# A minibinder against a bacterial CdiA-CT RNase A domain

The target was a bacterial CdiA-CT RNase A domain-containing protein from Sphingomonadales.

Target sequence: MPYTPFTLDEVRRIFVQSEQGTGHAGARHVDITNAAMWDRMQGSRGSRAVAAITSFVKFDDQLGAALELLNSPANDAALEQFRCEHKPGRPYFAIQHRLAAPVQMRYAIGGGTRTFPCTLVRLILEKKYGRPRNMHVVTFFGEFG

Starting binder sequence: DEDQADLLEQAFLGRSLYRAFMERGNERAFEIFREMSEFEKDPFLRREFKRLLEEMERERRRR

Backbone model:
């Protein structure tokens, strides 16, 4: 059975609750400054250096993309697998989704930042009982392609 | 945990660039991937990215 359709308010609660825990979707992939992107790429205190990073321009853009992913019939089988089979403590659960319309996405690589019209996003989940839909969002970010 | 998530994100980003070039001929994706592979510091990802870059370079020469 497919999931009952998500509402925007429910997705917001999931993302906010996840960020209050160990989730990084907001801190790493929404409206991050050029300086913060640079710090992530340099391996600032306590953080591993990364070669590239993408960021949504606004949190509402991130939520809208997540709502589209979670309500898309194309992802029903993956979401059913998450609901019925995925367990706490298992490896991360990943869903890639092609957006119907591009969203503006910032990215950094090397010493510069740029934007591109992004249509591909990836949601990384863990099972966490007691949360809406038992969902913990580890991260959610734009991909190239 | 956080390091594992970062490695996973980098792997997905690199793979998406590889596919954009190999499947769609996106030359900009090639340039971005080459730059990404130069800056990647994790030894396992660097090895994989170097392998993918060699594939992309061969494909570019064929075109």
């Amino acid at each position: 059975m497919p999931y009952t359709p998500f509402t925007l308010d429910e997705v917001r609660r999931i993302f906010v609750q996840s960020e209050q825990g160990t989730g990084h979707a907001g801190a790493r992939h929404v409206d991050i400054t050029n300086a913060a992107m640079w710090d992530r790429m340099q391996g600032s205190r306590g953080s591993r250096a990364v070669a590239a990073i993408t960021s949504f321009v606004k949190f509402d853009d991130q939520l809208g993309a997540a709502l589209e992913l979670l309500n898309s019939p194309a992802n029903d089988a993956a979401l059913e697998q998450f609901r019925c089979e995925h367990k706490p403590g298992r490896p991360y659960f990943a869903i890639q989704h092609r957006l119907a319309a591009p969203v503006q996405m910032r990215y950094a690589i090397g010493g510069g930042t740029r934007t591109f019209p992004c249509t591909l996003v990836r949601l990384i989940l863990e099972k966490k009982y007691g949360r809406p839909r038992n969902m913990h969002v580890v991260t959610f970010f734009g991909e190239f392609g | 945990d956080e390091d594992q998530a970062d490695l996973l994100e980098q792997a997905f980003l690199g793979r998406s660039l590889y596919r954009a070039f190999m499947e769609r001929g996106n030359e900009r994706a090639f340039e971005i991937f080459r730059e990404m592979s130069e800056f990647e510091k994790d030894p396992f990802l660097r090895r994989e990215f170097k392998r993918l870059l060699e594939e992309m370079e061969r494909e570019r020469r064929r075109r």

All structures and changes in binding described here were predicted by computation, and none was checked by experiment.

## Charged positions along helix 1

The first design carried R24D. Binder Arg24 lay against the target's Gly145 and hydrogen-bonded to its backbone, but also sat near the like-charged target Arg98. With R24D included, the binder was predicted to track the baseline, here the starting sequence, closely. Asp24 made no lasting contact. Relief from repulsion may have offset the lost hydrogen bond, or neither mattered much. The mutation was not kept.

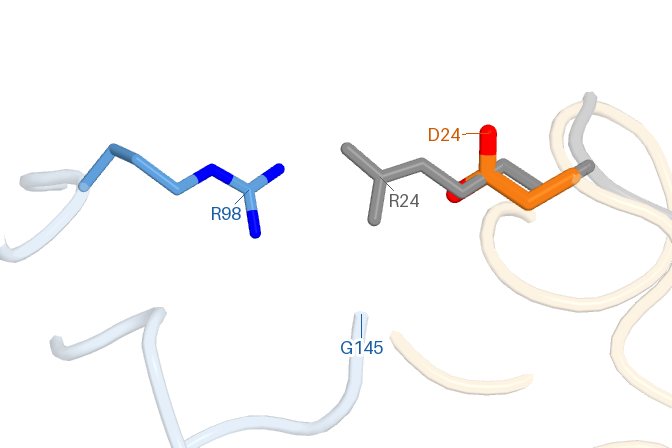
R24D near target Arg98 and Gly145, with the old side chain in gray, the new one in orange and target residues in blue. These views use one predicted model apiece and draw its polar contacts as dashes; a bond that most other predictions lack is treated as absent in the text.

E2R reversed the charge of binder Glu2, which formed a salt bridge with target Arg28. In a word, the predicted effect was neutral. Arg2 only grazed that arginine, so the bridge was probably worth little, as is common at a flexible, solvated helix end. Glu2 stayed.

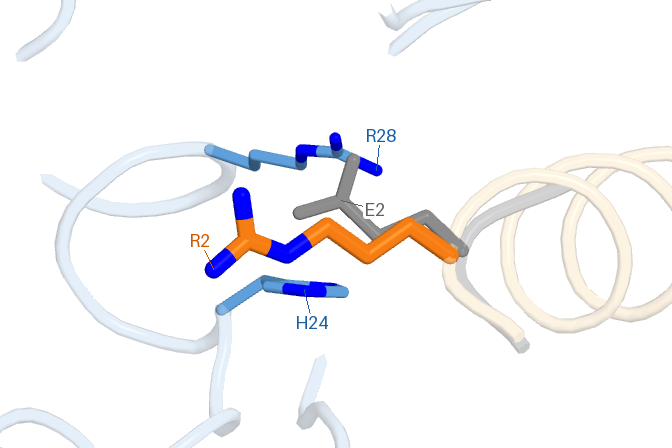
E2R beside target His24 and Arg28.

Next came D6E/L7E/M36V. Binder Asp6 formed salt bridges with target Arg28 and Arg40 and touched Val50, while Leu7 rested on target Arg48. On helix 2, Met36 covered the target's Ala51, Ala52 and Ile109. The combination weakened predicted binding and was dropped. Glu6 kept the Arg28 bridge and reached the backbone of Arg48, but lost Arg40 and Val50. Glu7 hardly met Arg48, and Val36 reached only Ile109. Plausibly the shorter aspartate fitted better between the arginines, or valine was too small to replace methionine, but the effects could not be separated.

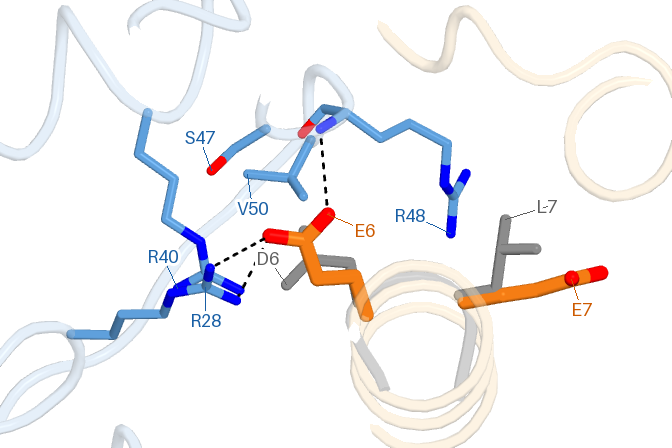
D6E and L7E among target Arg28, Arg40, Arg48 and Val50.

## The target's C-terminus and the Tyr92 patch

In A20M/R24K/E35H, binder Ala20 had only brushed target Gly145, Arg24 had bonded to that glycine's backbone, and Glu35 had leaned on target Ile109. Following these mutations, the modelled complex was about equally stable. Met20 packed on target Phe144 and Gly145, and His35 added a hydrogen bond to the backbone of target Gly110. However, Lys24 lost Gly145 while staying near Arg98, and several contacts elsewhere lapsed. Gains and losses may have cancelled, and the baseline stood.

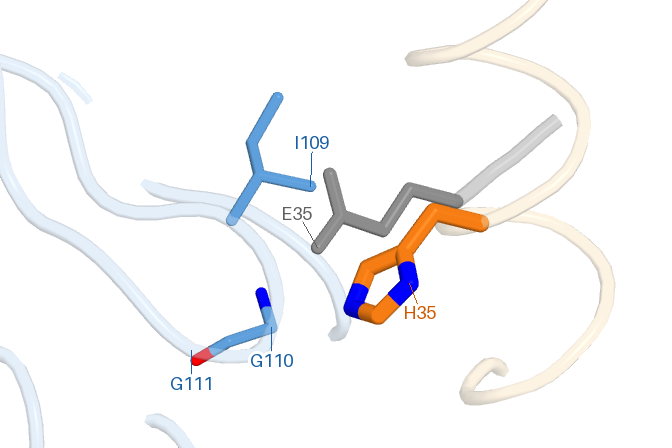
E35H next to target Ile109, Gly110 and Gly111.

A5V enlarged binder Ala5, a helix 1 residue that touched only target Tyr92. With this mutation, the binder was expected to outbind the baseline. Val5 kept Tyr92 and also reached the target's His24 and Val138. Its branched, nonpolar side chain probably filled space that alanine had left empty. Because the mutation came alone, the gain could be assigned to it, and this design became the baseline.

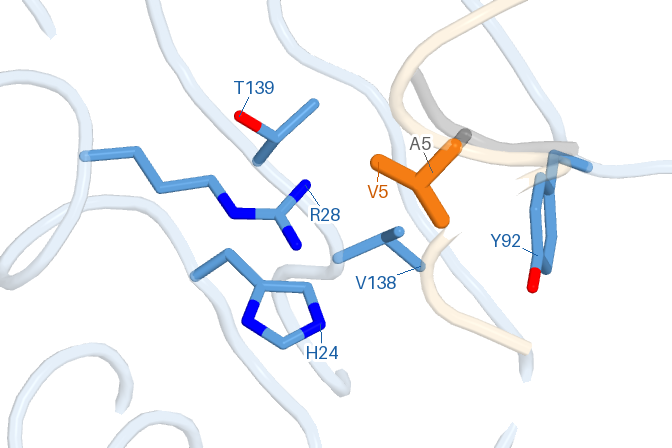
A5V among target His24, Tyr92 and Val138.

F12Y/A29Y introduced a tyrosine on each of the first two helices. Binder Phe12 lay on target Arg122, Ile124 and Phe141, whereas Ala29 had no stable partner. The predicted verdict was better, and both mutations were carried forward. Tyr12 kept Arg122 and Phe141 but left Ile124, and Tyr29 reached target Phe144 and Gly145. The new packing at position 29 may have helped, as may a ring with a polar tip beside Arg122. Neither mutation was tested alone.

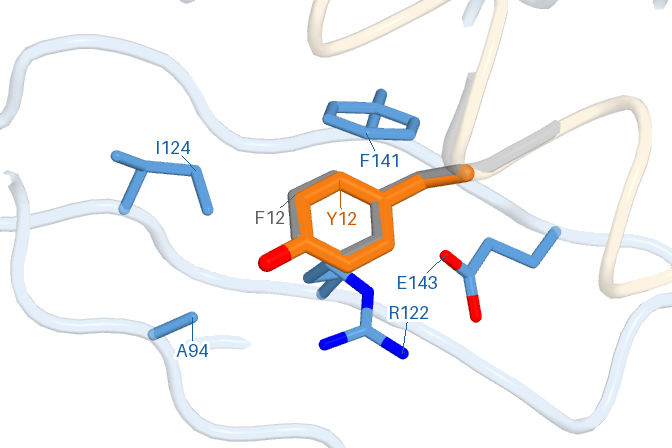
F12Y near target Arg122, Ile124 and Phe141.

L8M/K41R/E54R changed binder Leu8, which touched target Tyr92; loop residue Lys41, which skimmed target Arg48 and Ala49; and Glu54, on helix 3 with no target partner. The set had essentially no effect on predicted binding. Met8 added target Ile124, Arg41 settled on Ala49, and Arg54 stayed out of contact. These small additions apparently counted for little, and none was retained from this design.

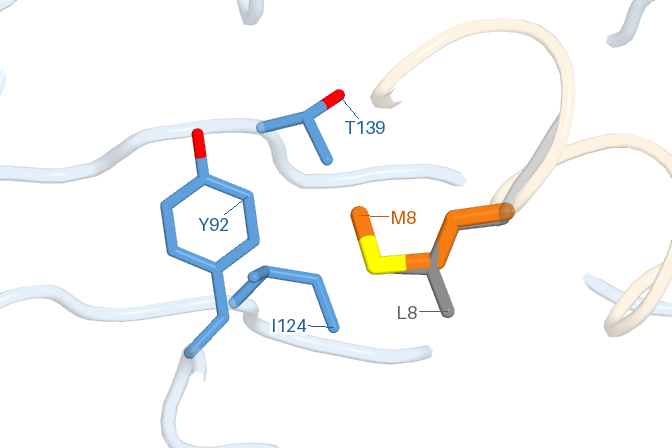
L8M beside target Tyr92, Ile124 and Thr139.

## Helix 2 and its neighbours

Q4E/I32L altered binder Gln4, which had no regular contact, and Ile32, which packed on target Tyr107, Ile109 and Phe144. Following the pair, the complex was predicted to be more stable, and it became the baseline. Glu4 now lay against target Tyr92, while Leu32 kept Tyr107 and Ile109 but gave up Phe144. Leucine generally suits a helix better than isoleucine, and extra negative charge may suit this arginine-rich target. Either could have contributed.

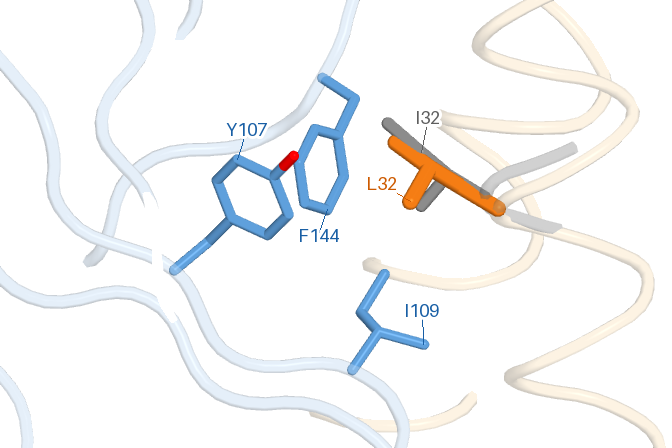
I32L near target Tyr107, Ile109 and Phe144.

V5A/Y12F/L32I restored three starting residues. In the baseline, Val5 touched target Tyr92 and Val138, Tyr12 touched Arg122 and Phe141, and Leu32 touched Tyr107 and Ile109. With these reversions, the binder was expected to underperform the baseline, and they were discarded. Ala5 lost Val138, although Phe12 gained target Ala94 and Ile124 and Ile32 regained Phe144. Touching more residues evidently did not guarantee a better fit. The loss of valine was a likely contributor, given its earlier benefit alone.

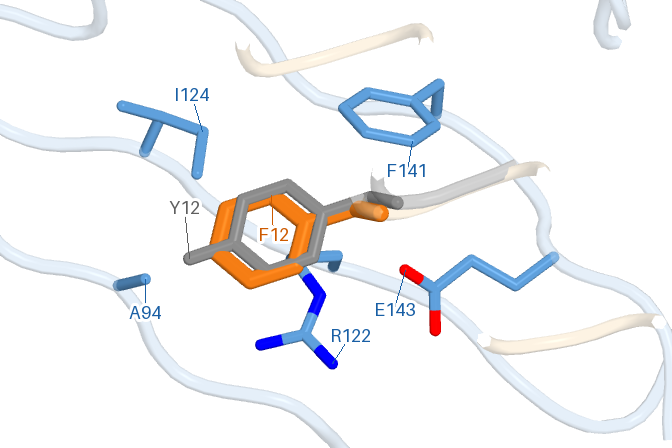
Y12F among target Ala94, Arg122, Ile124 and Phe141.

A11G/E38A shortened binder Ala11 on helix 1 and Glu38 on helix 2, neither of which consistently touched the target. The computed effect was best described as neutral. The replacements made no contact either, which probably explained the tolerance, even though glycine tends to destabilize helices. A hydrogen bond appeared between binder Arg28 and target Tyr107, without evident benefit. The baseline was unchanged.

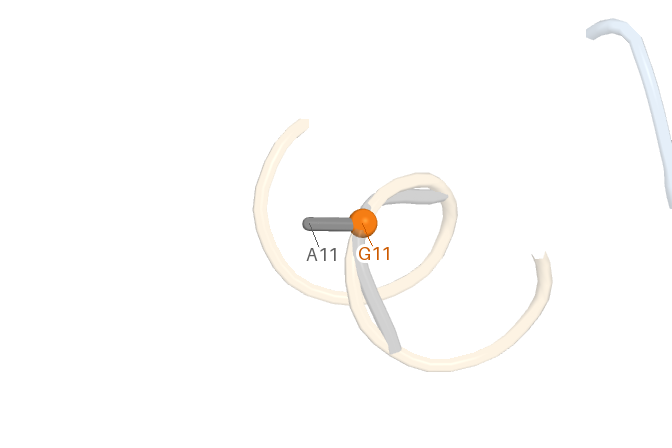
A11G, with no target residue near enough to be drawn.

E40Q removed the charge of binder Glu40, a loop residue just past helix 2 that barely reached target Ala51. The mutation left predicted binding about the same and was not adopted. Gln40 packed on Ala51 and binder Glu4 paired with target Arg90, while Leu7 and Leu8 lost some packing. The charge at this peripheral position seemed unimportant.

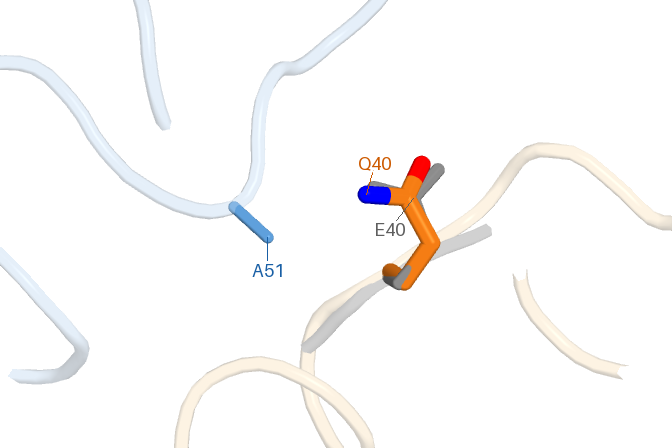
E40Q beside target Ala51.

## The face of helix 1 around target Phe141

D3N/Y12D changed binder Asp3, at the fringe of target Arg48, and Tyr12, which lay on target Arg122 and Phe141. Following these mutations, the modelled complex was less stable, so Asp3 and Tyr12 stayed. Asn3 remained marginal. Asp12 still touched both partners and formed a salt bridge with Arg122, but it also approached the negatively charged target Glu143. That repulsion and the loss of a broad aromatic surface probably outweighed the bridge, although D3N could not be excluded as a cause.

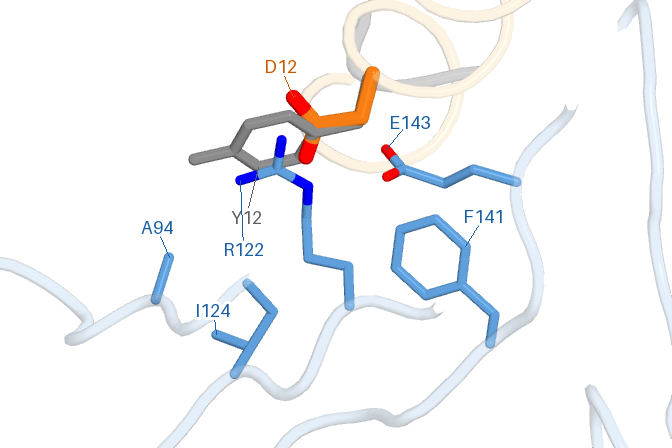
Y12D near target Arg122, Phe141 and Glu143.

Y12D/L13D/F39N replaced three large binder side chains. Tyr12 covered target Arg122 and Phe141, Leu13 packed on Ala52, Phe141 and Phe144, and Phe39 rested on Ala51 and Gly110. With this set, the binder was predicted to fall far below the baseline, and it was rejected. No reliable bound arrangement emerged, so new contacts could not be read. Adjacent aspartates would probably be costly to bury against phenylalanines and near Glu143, and asparagine would offer less packing surface than Phe39.

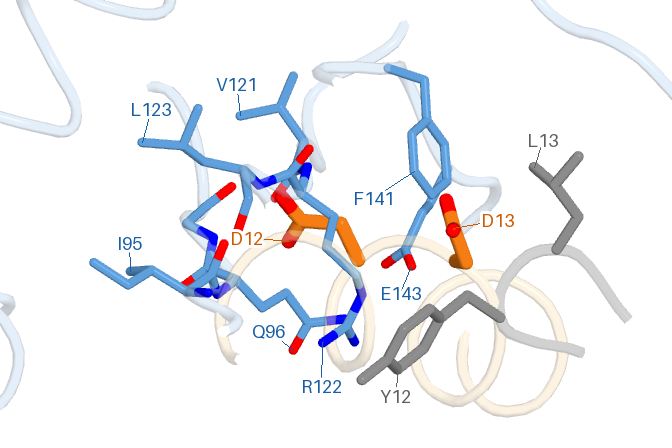
L13D and Y12D laid onto the earlier design's pose, near target Arg122, Phe141 and Glu143.

In L7Q/E9H/E40P, binder Leu7 had rested on target Arg48, and Glu40 had grazed Ala51. Glu9 had hydrogen-bonded to target His29 and Thr139 and packed on Thr139 and Phe141. The prediction, put briefly, was far worse, and the baseline held. Gln7 and Pro40 had no stable partners. His9 kept Phe141 but traded His29 and Thr139 for target Ile53 and Thr54, hydrogen-bonding to the latter. Binder Val5, Leu13 and Phe39 also lost contacts. Histidine probably could not reproduce the carboxylate's bonding, though proline may also have distorted the loop.

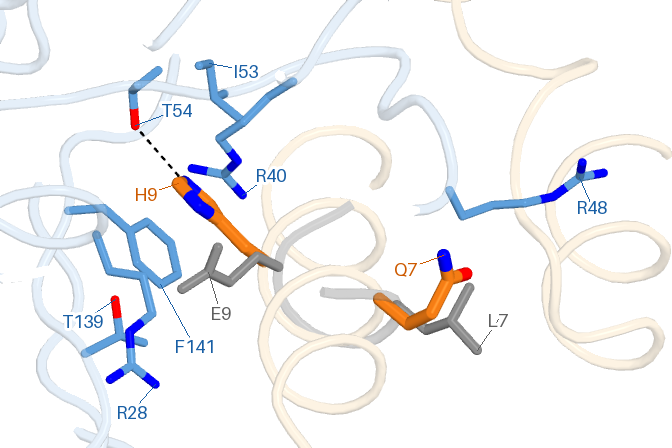
E9H and L7Q near target Arg48, Ile53, Thr54, Thr139 and Phe141.

## The flanks of the interface

L7Q/Y29H changed binder Leu7, on target Arg48, and Tyr29, which by now only skimmed target Phe144 and Gly145. The pair made little difference to predicted binding and was not kept. Neither Gln7 nor His29 held a contact with the target, so both original contacts seemed dispensable. This pointed to E9H or E40P, rather than L7Q, as the source of the previous design's large loss.

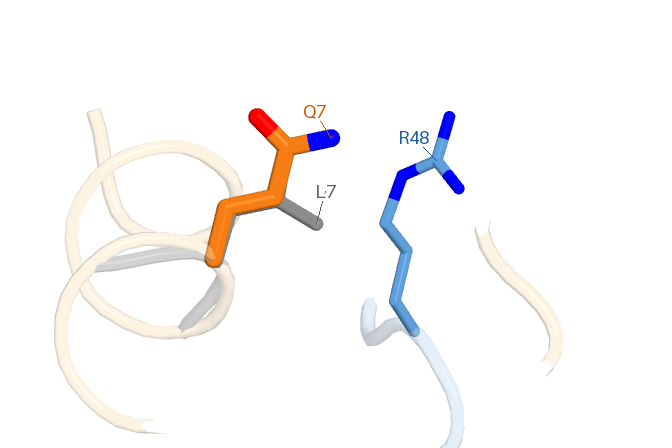
L7Q beside target Arg48.

L8M/R24T/L52M involved binder Leu8, now packed on target Tyr92 and Ile124, along with Arg24 and the helix 3 residue Leu52, both without steady target contacts. Following these mutations, the complex was predicted to be more stable, and all three were kept. Met8 touched the same residues as leucine, and Thr24 and Met52 had no regular partners. The contacts did not explain the gain, and L8M had earlier been part of a neutral design.

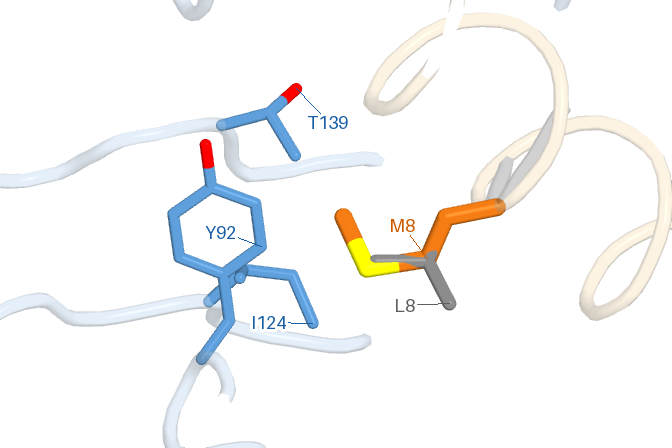
L8M against target Tyr92 and Ile124.

## What the target wants from a binder

That design was the best overall, carrying Q4E/A5V/L8M/F12Y/R24T/A29Y/I32L/L52M. It was predicted to bind far better than the start, with a confidently modelled interface.

Final binder sequence: DEDEVDLMEQAYLGRSLYRAFMETGNERYFELFREMSEFEKDPFLRREFKRMLEEMERERRRR

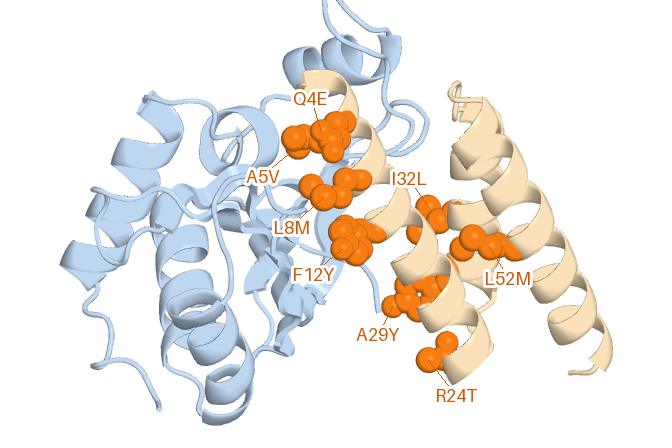
The whole final complex, with the target in pale blue, the binder in pale orange and side chains that differ from the start as orange spheres.

The predictions favored a nonpolar face on binder helix 1. Valine at position 5, against target His24, Tyr92 and Val138, was the only improvement isolated to one mutation. Beside it, the better designs had methionine or leucine at 8, an aromatic ring at 12 (tyrosine in the best) over target Arg122 and Phe141, and leucine at 13 against Phe141 and Phe144. On helix 2, they used Leu32, Met36 and Phe39 to cover the target's Tyr107, Ile109, Ala51, Ala52 and Gly110.

The favored polar residues were binder Asp6, between target Arg28 and Arg40, and Glu9, bonded to target His29 and Thr139. Binder Gln10 and Ser16 also hydrogen-bonded to the target backbone, but were never varied. Peripheral binder positions such as 2, 7 and 24 tolerated change.

The predictions argued against aspartate at binder positions 12 and 13, smaller side chains at 36 and 39, replacement of Asp6 or Glu9, and proline at 40. Each of these warnings came from combined mutations, so they applied most firmly to the combinations tried.